Researcher: The target is a YchJ family metal-binding protein from Limnobaculum zhutongyuii, possibly just one domain of it, and the binder is an antibody Fv.

Target sequence: MPVIYRARLHIAHSFEHTQWLGLNIVATTEQGNESYVEFVAKYLDTQTQQQHSLHERSHFIKLHGSWYYTSGIKPQVGRNELCPCGSMKKYKKCCGK

Starting antibody: VH: QVQLQESGPGLVKPSETLSLTCTVSGYFISLYDTFNWIRQPFGKGLEWMGYIEGSGLTSFNPSLKNRVTISRDTSKNQFSLKLSSVTAADTAVYYCARRSFGKNIDYWGQGTTVTVSS VL: DIQMTQSPSSLSASVGDRVTITCRASQDVIPILNWYQQKPGKAPKLLIYYTEKLASGVPSRFSGSGSGTDYTFTISSLQPEDIATYFCQQEFGGHYTFGGGTKLEIK

Folding the sequences together gives this model.
Amino acid sequence: MPVIYRARLHIAHSFEHTQWLGLNIVATTEQGNESYVEFVAKYLDTQTQQQHSLHERSHFIKLHGSWYYTSGIKPQVGRNELCPCGSMKKYKKCCGK
Amino acid sequence: QVQLQESGPGLVKPSETLSLTCTVSGYFISLYDTFNWIRQPFGKGLEWMGYIEGSGLTSFNPSLKNRVTISRDTSKNQFSLKLSSVTAADTAVYYCARRSFGKNIDYWGQGTTVTVSS
Amino acid sequence: DIQMTQSPSSLSASVGDRVTITCRASQDVIPILNWYQQKPGKAPKLLIYYTEKLASGVPSRFSGSGSGTDYTFTISSLQPEDIATYFCQQEFGGHYTFGGGTKLEIK
Repeated sequence: MPVIYRARLHIAHSFEHTQWLGLNIVATTEQGNESYVEFVAKYLDTQTQQQHSLHERSHFIKLHGSWYYTSGIKPQVGRNELCPCGSMKKYKKCCGK
Repeated sequence: QVQLQESGPGLVKPSETLSLTCTVSGYFISLYDTFNWIRQPFGKGLEWMGYIEGSGLTSFNPSLKNRVTISRDTSKNQFSLKLSSVTAADTAVYYCARRSFGKNIDYWGQGTTVTVSS
Repeated sequence: DIQMTQSPSSLSASVGDRVTITCRASQDVIPILNWYQQKPGKAPKLLIYYTEKLASGVPSRFSGSGSGTDYTFTISSLQPEDIATYFCQQEFGGHYTFGGGTKLEIK
């Protein structure tokens, strides 16, 4: 099973009680039994009605044919770089507000 | 063949900053390889200090986080360690090591001894 | 961070013996546990990665197993050249932690 499908399951489980607004897969890298999936997810907190974004590079390892999430980090994005959400805006004017 | 070599002063005074450089023979193969500093006090175990990725992202041992800086100079195939405010407890052999993406830490330098003494 | 408790701290065995070393993690980890060999005056050498996978060129007498919190490293038939200190290391959560080491000697 491709790691990107495993990453989508990981993201979906993490946000069971929120409303999804969008998901952008920024990059994937896979070599042997190791992978990174970088994404930006936008979601609505249904209690506060506030929109949030989560930018994460998730790390996965494959053992016995199955991918396992091990960790995630928040990538650094320069304020004047393109926003990783896919909007084509500068980060400071998009997800970096 | 990938080889790593530590270099830097072997003696550092208390309260000063320990500074080491690791030179990598060959070139950075992947943005996601990690380049690690690991130390070992004489007669004791191994302590991971932190890494820098080929991408520039860093991660640090929480017990050392406020004192450790790791940086790289890609034009020289080097990465460096700075450890601030050293004490005698920082006396150790310091290793640089590469963790290959898709494997694990598979290349180690020979180690360099740093003594912290007045 | 995850703490690794390695036992025993030292071990003496005869050539041909089966040797077992254990590491226990302070919490359940998905099995990214590695084993290193370090000979005196030398840098560590990777033997086993991802709990059970043999690193390139490592003899088949070395093996690893485990899950959850408990992990085991085994030498099936001890050889004279296996005199070393052995370390486990975990990397779950993006931070690396080594066990305290096991010094292995030949009787």

Where does it sit?

Modeller: Mostly on the target's strands. The heavy chain covers the stretch from target T29 to Y36, along with R57 and I73, while the light chain mainly meets target I61, L63, H64 and Y68 to G72. Numbering runs sequentially along each chain, without an antibody scheme. All structures and changes in binding here are computed, not measured. Each variant is compared with the parent, the best design up to that point.

Researcher: What does heavy F101I do? This CDR-H3 phenylalanine lies against target T29, E30, Q31, E34, S35 and Y36.

Modeller: It is predicted to be deleterious. Isoleucine keeps target Q31, E34 and Y36 but loses the rest, although light Y50 gains a hydrogen bond to target E34. A short, branched side chain probably cannot cover the strands as a flat ring does.

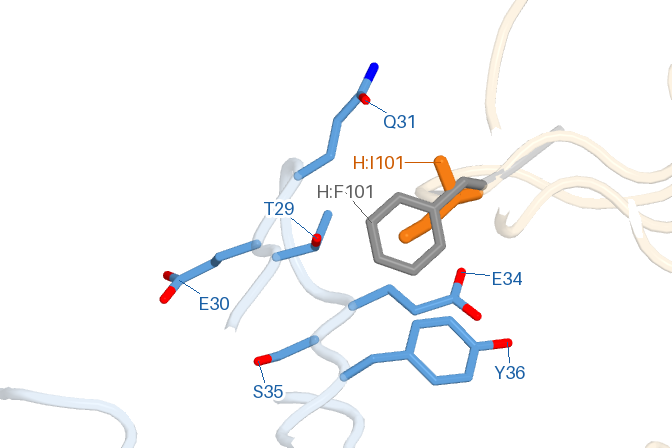
Heavy F101I beside target T29 to Q31 and E34 to Y36, with the old side chain gray, the new one orange and target residues blue. Dashes in these pictures mark polar contacts in a single prediction; the text counts only contacts that most of the models share.

Researcher: And heavy F101L, at that same patch, with light E52H? The CDR-L2 glutamate hydrogen-bonds to target H64.

Modeller: Predicted binding is greatly reduced, and the variant cannot be placed reliably. Losing the ring and losing a good partner for the target histidine could both matter, but their effects cannot be separated.

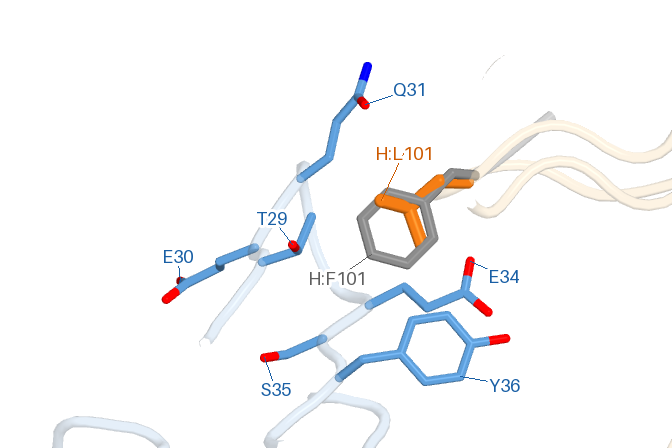
Heavy F101L with target T29 to Q31 and E34 to Y36.

Researcher: How about heavy Y32E? The CDR-H1 tyrosine rests against target T29 and Y36.

Modeller: It ranks far lower, with no dependable pose. Presumably a small, charged carboxylate is a poor substitute for an aromatic ring against that threonine and tyrosine.

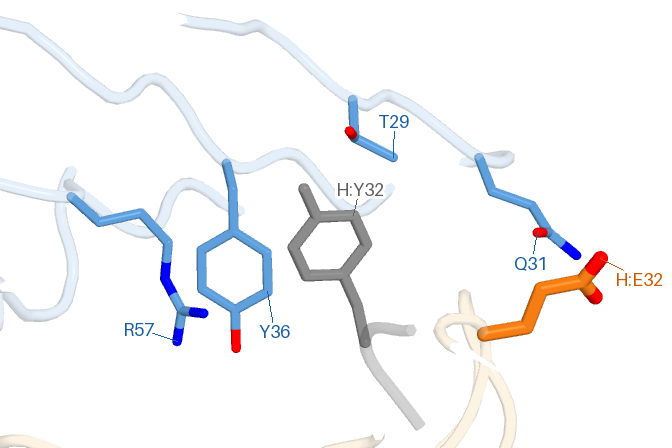
Heavy Y32E overlaid on the parent's pose, with target T29, Q31, Y36 and R57.

Researcher: Next comes light E52I with light G93E. The glutamate bonds to target H64, and the CDR-L3 glycine makes a backbone-to-backbone hydrogen bond with target T70.

Modeller: The pair comes out far behind in the prediction, and its placement is uncertain. Isoleucine's side chain cannot hydrogen-bond, and a glutamate replacing glycine might crowd the close backbone approach. Either could be responsible.

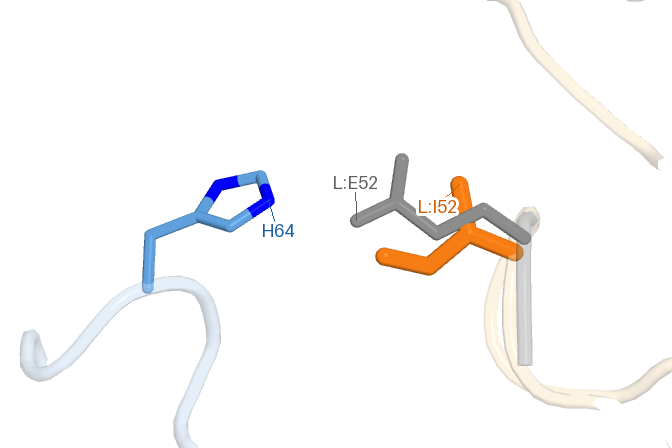
Light E52I overlaid on the parent's pose, with target H64.

Researcher: What about heavy F101W with light K53V? The phenylalanine covers the patch around target Y36, and the lysine only grazes target N33.

Modeller: This variant ranks lower and gives no trustworthy pose. Tryptophan may be too bulky for the space, though the light chain mutation could also contribute.

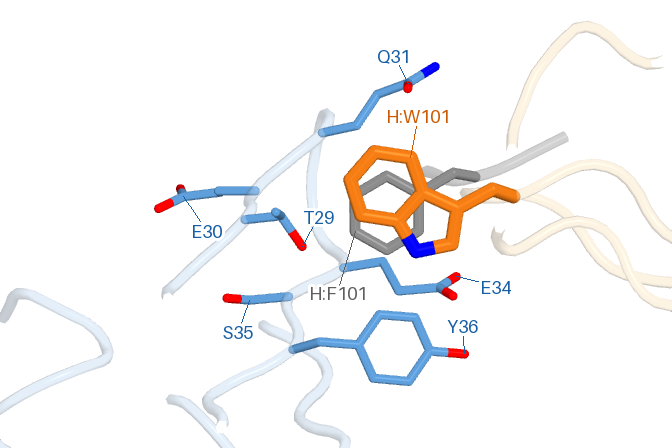
Heavy F101W with target T29 to Q31 and E34 to Y36.

Researcher: Then light P31G with light G94N. The CDR-L1 proline leans on target L63, and the CDR-L3 glycine just brushes target S71.

Modeller: Predicted binding is improved, so this becomes the parent. Light G31 has no lasting target contact, but light N94 hydrogen-bonds to target S71 and the backbone of G72. An amide can both donate and accept hydrogen bonds, which suits that polar edge. These bonds are a plausible source of the gain, although neither mutation is tested alone.

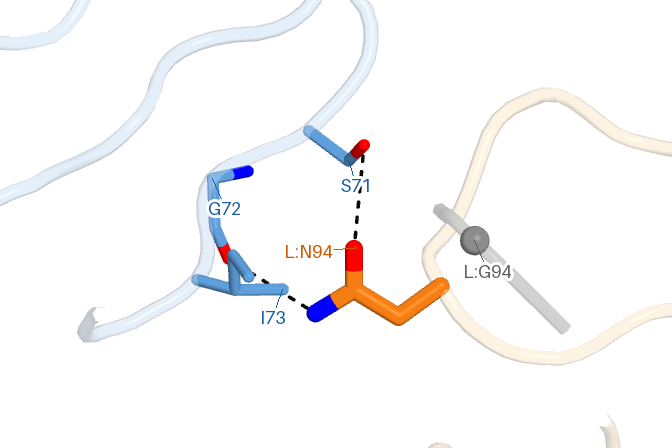
Light G94N with target S71, G72 and I73.

Researcher: On that parent, what does light I32N do? The isoleucine sits against target I61 and T70.

Modeller: It is predicted to be strongly deleterious, and no reliable pose emerges. Asparagine is similar in size but polar, so the likely cost is the hydrophobic contact with the target's isoleucine and threonine methyl group.

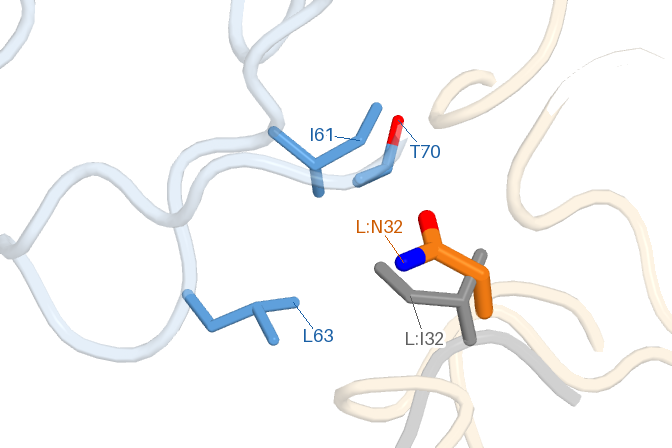
Light I32N overlaid on the parent's pose, with target I61, L63 and T70.

Researcher: And heavy L57I with heavy R99K? In this parent the CDR-H2 leucine contacts target I73 and Q76. The arginine, salt-bridged to target E34 in the starting design, now has no consistent partner.

Modeller: Together they come out ahead in the prediction, and both are carried forward. Heavy I57 only skims target R57 and I73, heavy K99 has no consistent partner either, and heavy K103 gains a contact with target Q31. CDR-H3 may settle differently, but the contacts do not clearly explain the gain.

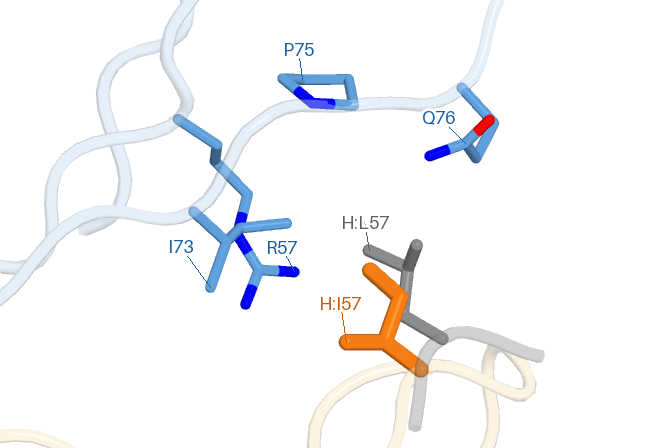
Heavy L57I with target R57, I73, P75 and Q76.

Researcher: What of heavy S30N? That CDR-H1 serine makes no regular contact with the target.

Modeller: It is predicted to be neutral, and the parent stays. The asparagine finds no partner either, which probably explains the indifference.

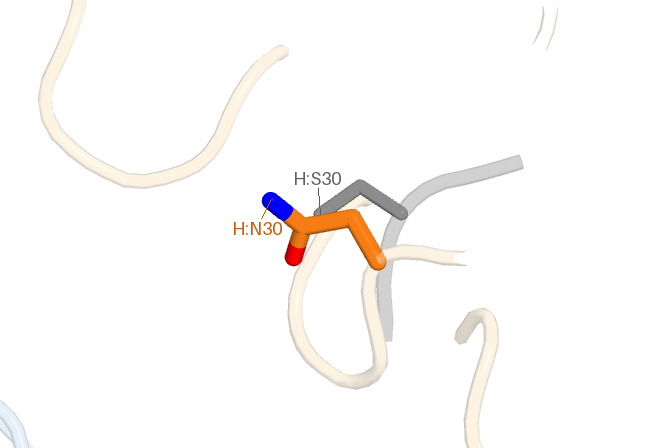
Heavy S30N, with no target residue near enough to draw.

Researcher: Suppose light I32N is made on the current parent, again replacing the isoleucine that meets target I61 and T70?

Modeller: Once more it ranks far lower, without a dependable pose. The same result in two backgrounds strengthens the inference that this spot needs a nonpolar side chain.

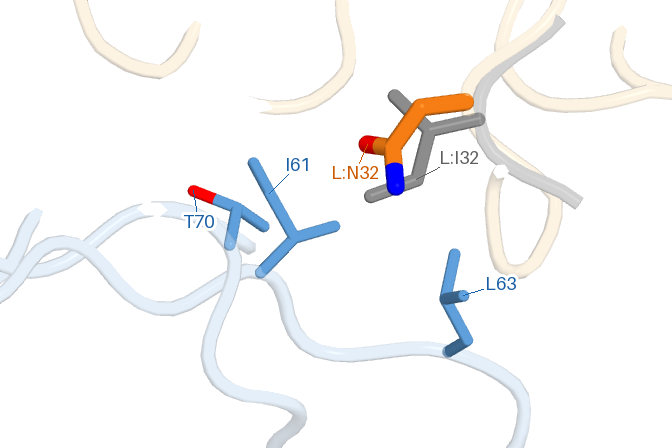
Light I32N laid over the parent's pose, beside target I61, L63 and T70.

Researcher: How do heavy I29S and heavy G54L fare together? Neither original residue holds a contact with the target.

Modeller: Predicted binding is essentially unchanged, and neither is kept. The new residues make no stable contact either, so these positions seem to have little bearing on the interface.

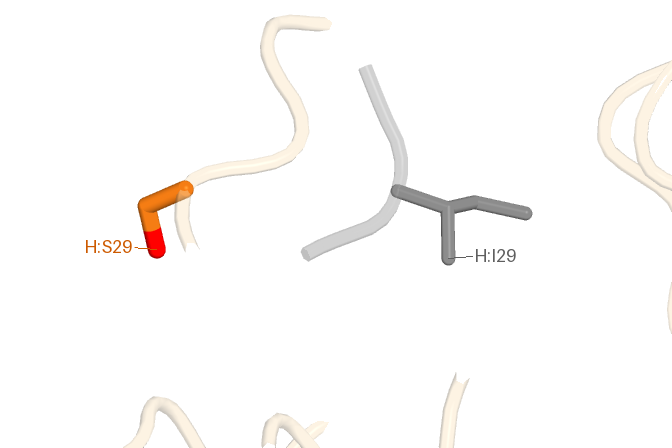
Heavy I29S with the parent overlaid on the variant's pose, and no target residue near enough to draw.

Researcher: Now heavy F101L with light G93H. Here the phenylalanine contacts target T29, Q31, E34, S35 and Y36, while the glycine lightly touches target T70 and S71.

Modeller: The variant comes out behind in the prediction. Leucine loses target S35, histidine only brushes target T70, and heavy K103 leaves target Q31. A new salt bridge from heavy K99 to target E34 and a contact between light I30 and target L63 evidently do not compensate. The result fits a preference for phenylalanine at heavy 101, but the histidine may share the blame.

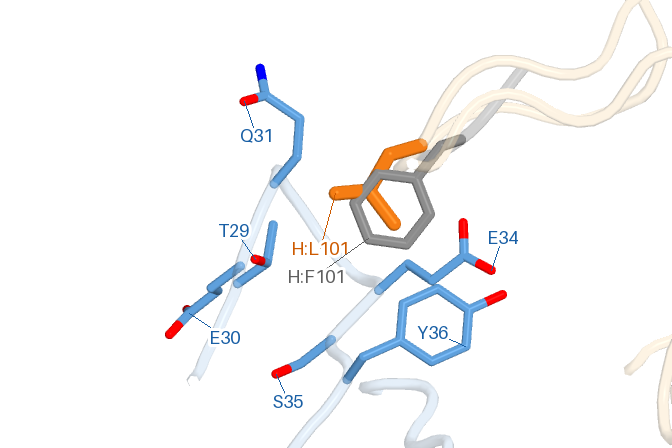
Heavy F101L among target T29 to Q31 and E34 to Y36.

Researcher: What about light I30V? This CDR-L1 isoleucine lies against target Y68.

Modeller: It ranks about level with the parent, which is retained. Valine still reaches target Y68, so the extra carbon of isoleucine appears dispensable.

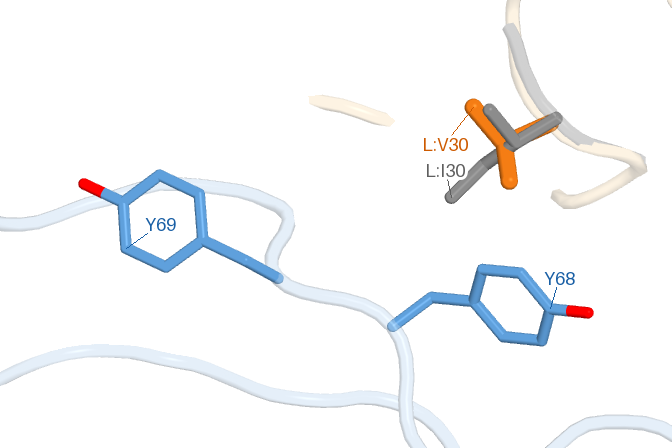
Light I30V with target Y68 and Y69.

Researcher: And heavy S59I? The CDR-H2 serine has no persistent target contact.

Modeller: It is predicted to be beneficial and joins the parent. The isoleucine makes light contact with target I73. It may extend the hydrophobic surface beside heavy I57, though so faint a contact is only a tentative explanation.

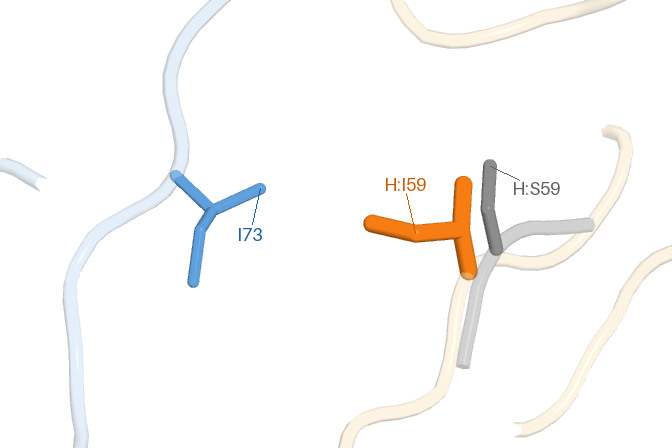
Heavy S59I with target I73.

Researcher: What happens with heavy I57F and light Y50L? In this parent the isoleucine rests on target I73, and the CDR-L2 tyrosine spans target I61 and L63.

Modeller: Predicted binding is reduced, so the parent stands. Heavy F57 still meets target I73, but light L50 keeps only target L63, and heavy Y32 loses a hydrogen bond to target T29. Leucine may lack the tyrosine's reach, or the larger heavy residue may shift the fit.

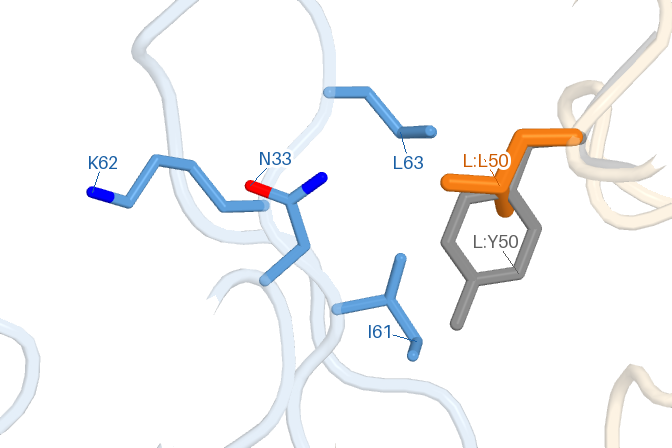
Light Y50L with target N33, I61, K62 and L63.

Researcher: Which design is best overall?

Modeller: The one carrying light P31G and G94N with heavy L57I, R99K and S59I. It ranks far higher than the start in predicted binding, and its modelled interface is moderately confident.

Final antibody: VH: QVQLQESGPGLVKPSETLSLTCTVSGYFISLYDTFNWIRQPFGKGLEWMGYIEGSGITIFNPSLKNRVTISRDTSKNQFSLKLSSVTAADTAVYYCARKSFGKNIDYWGQGTTVTVSS VL: DIQMTQSPSSLSASVGDRVTITCRASQDVIGILNWYQQKPGKAPKLLIYYTEKLASGVPSRFSGSGSGTDYTFTISSLQPEDIATYFCQQEFGNHYTFGGGTKLEIK

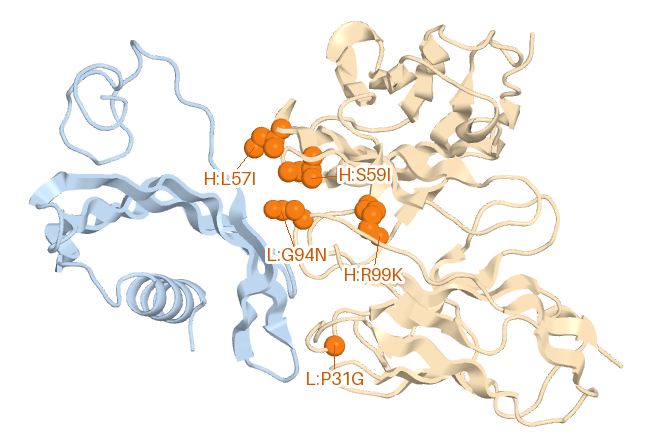
The whole final complex, with the target pale blue, the binder pale orange and side chains that differ from the start as orange spheres.

Researcher: So what does this target want from a binder?

Modeller: The predictions favor aromatic rings over the strands around target T29 and Y36, supplied by heavy Y32 and F101. They also favor nonpolar contact elsewhere: light I32 against target I61 and T70, light Y50 across target I61 and L63, isoleucine or valine at light 30 by target Y68, and isoleucines at heavy 57 and 59 near target I73.

Polar contacts complete the modelled interface. Heavy E53 forms a salt bridge with target R57, light E52 hydrogen-bonds to target H64, and light N94 to target S71 and G72. Heavy G102 and light G93 bond through their backbones to target E34 and T70. Heavy E53 and G102 are never varied, and the evidence for light Y50, E52, G93 and N94 and heavy I57 comes only from paired mutations.

The clearest things to avoid are glutamate at heavy 32, asparagine at light 32 and replacing heavy F101, where every variant tried ranks lower. Heavy 29, 30 and 54 tolerate the mutations tried but show no predicted gain from them.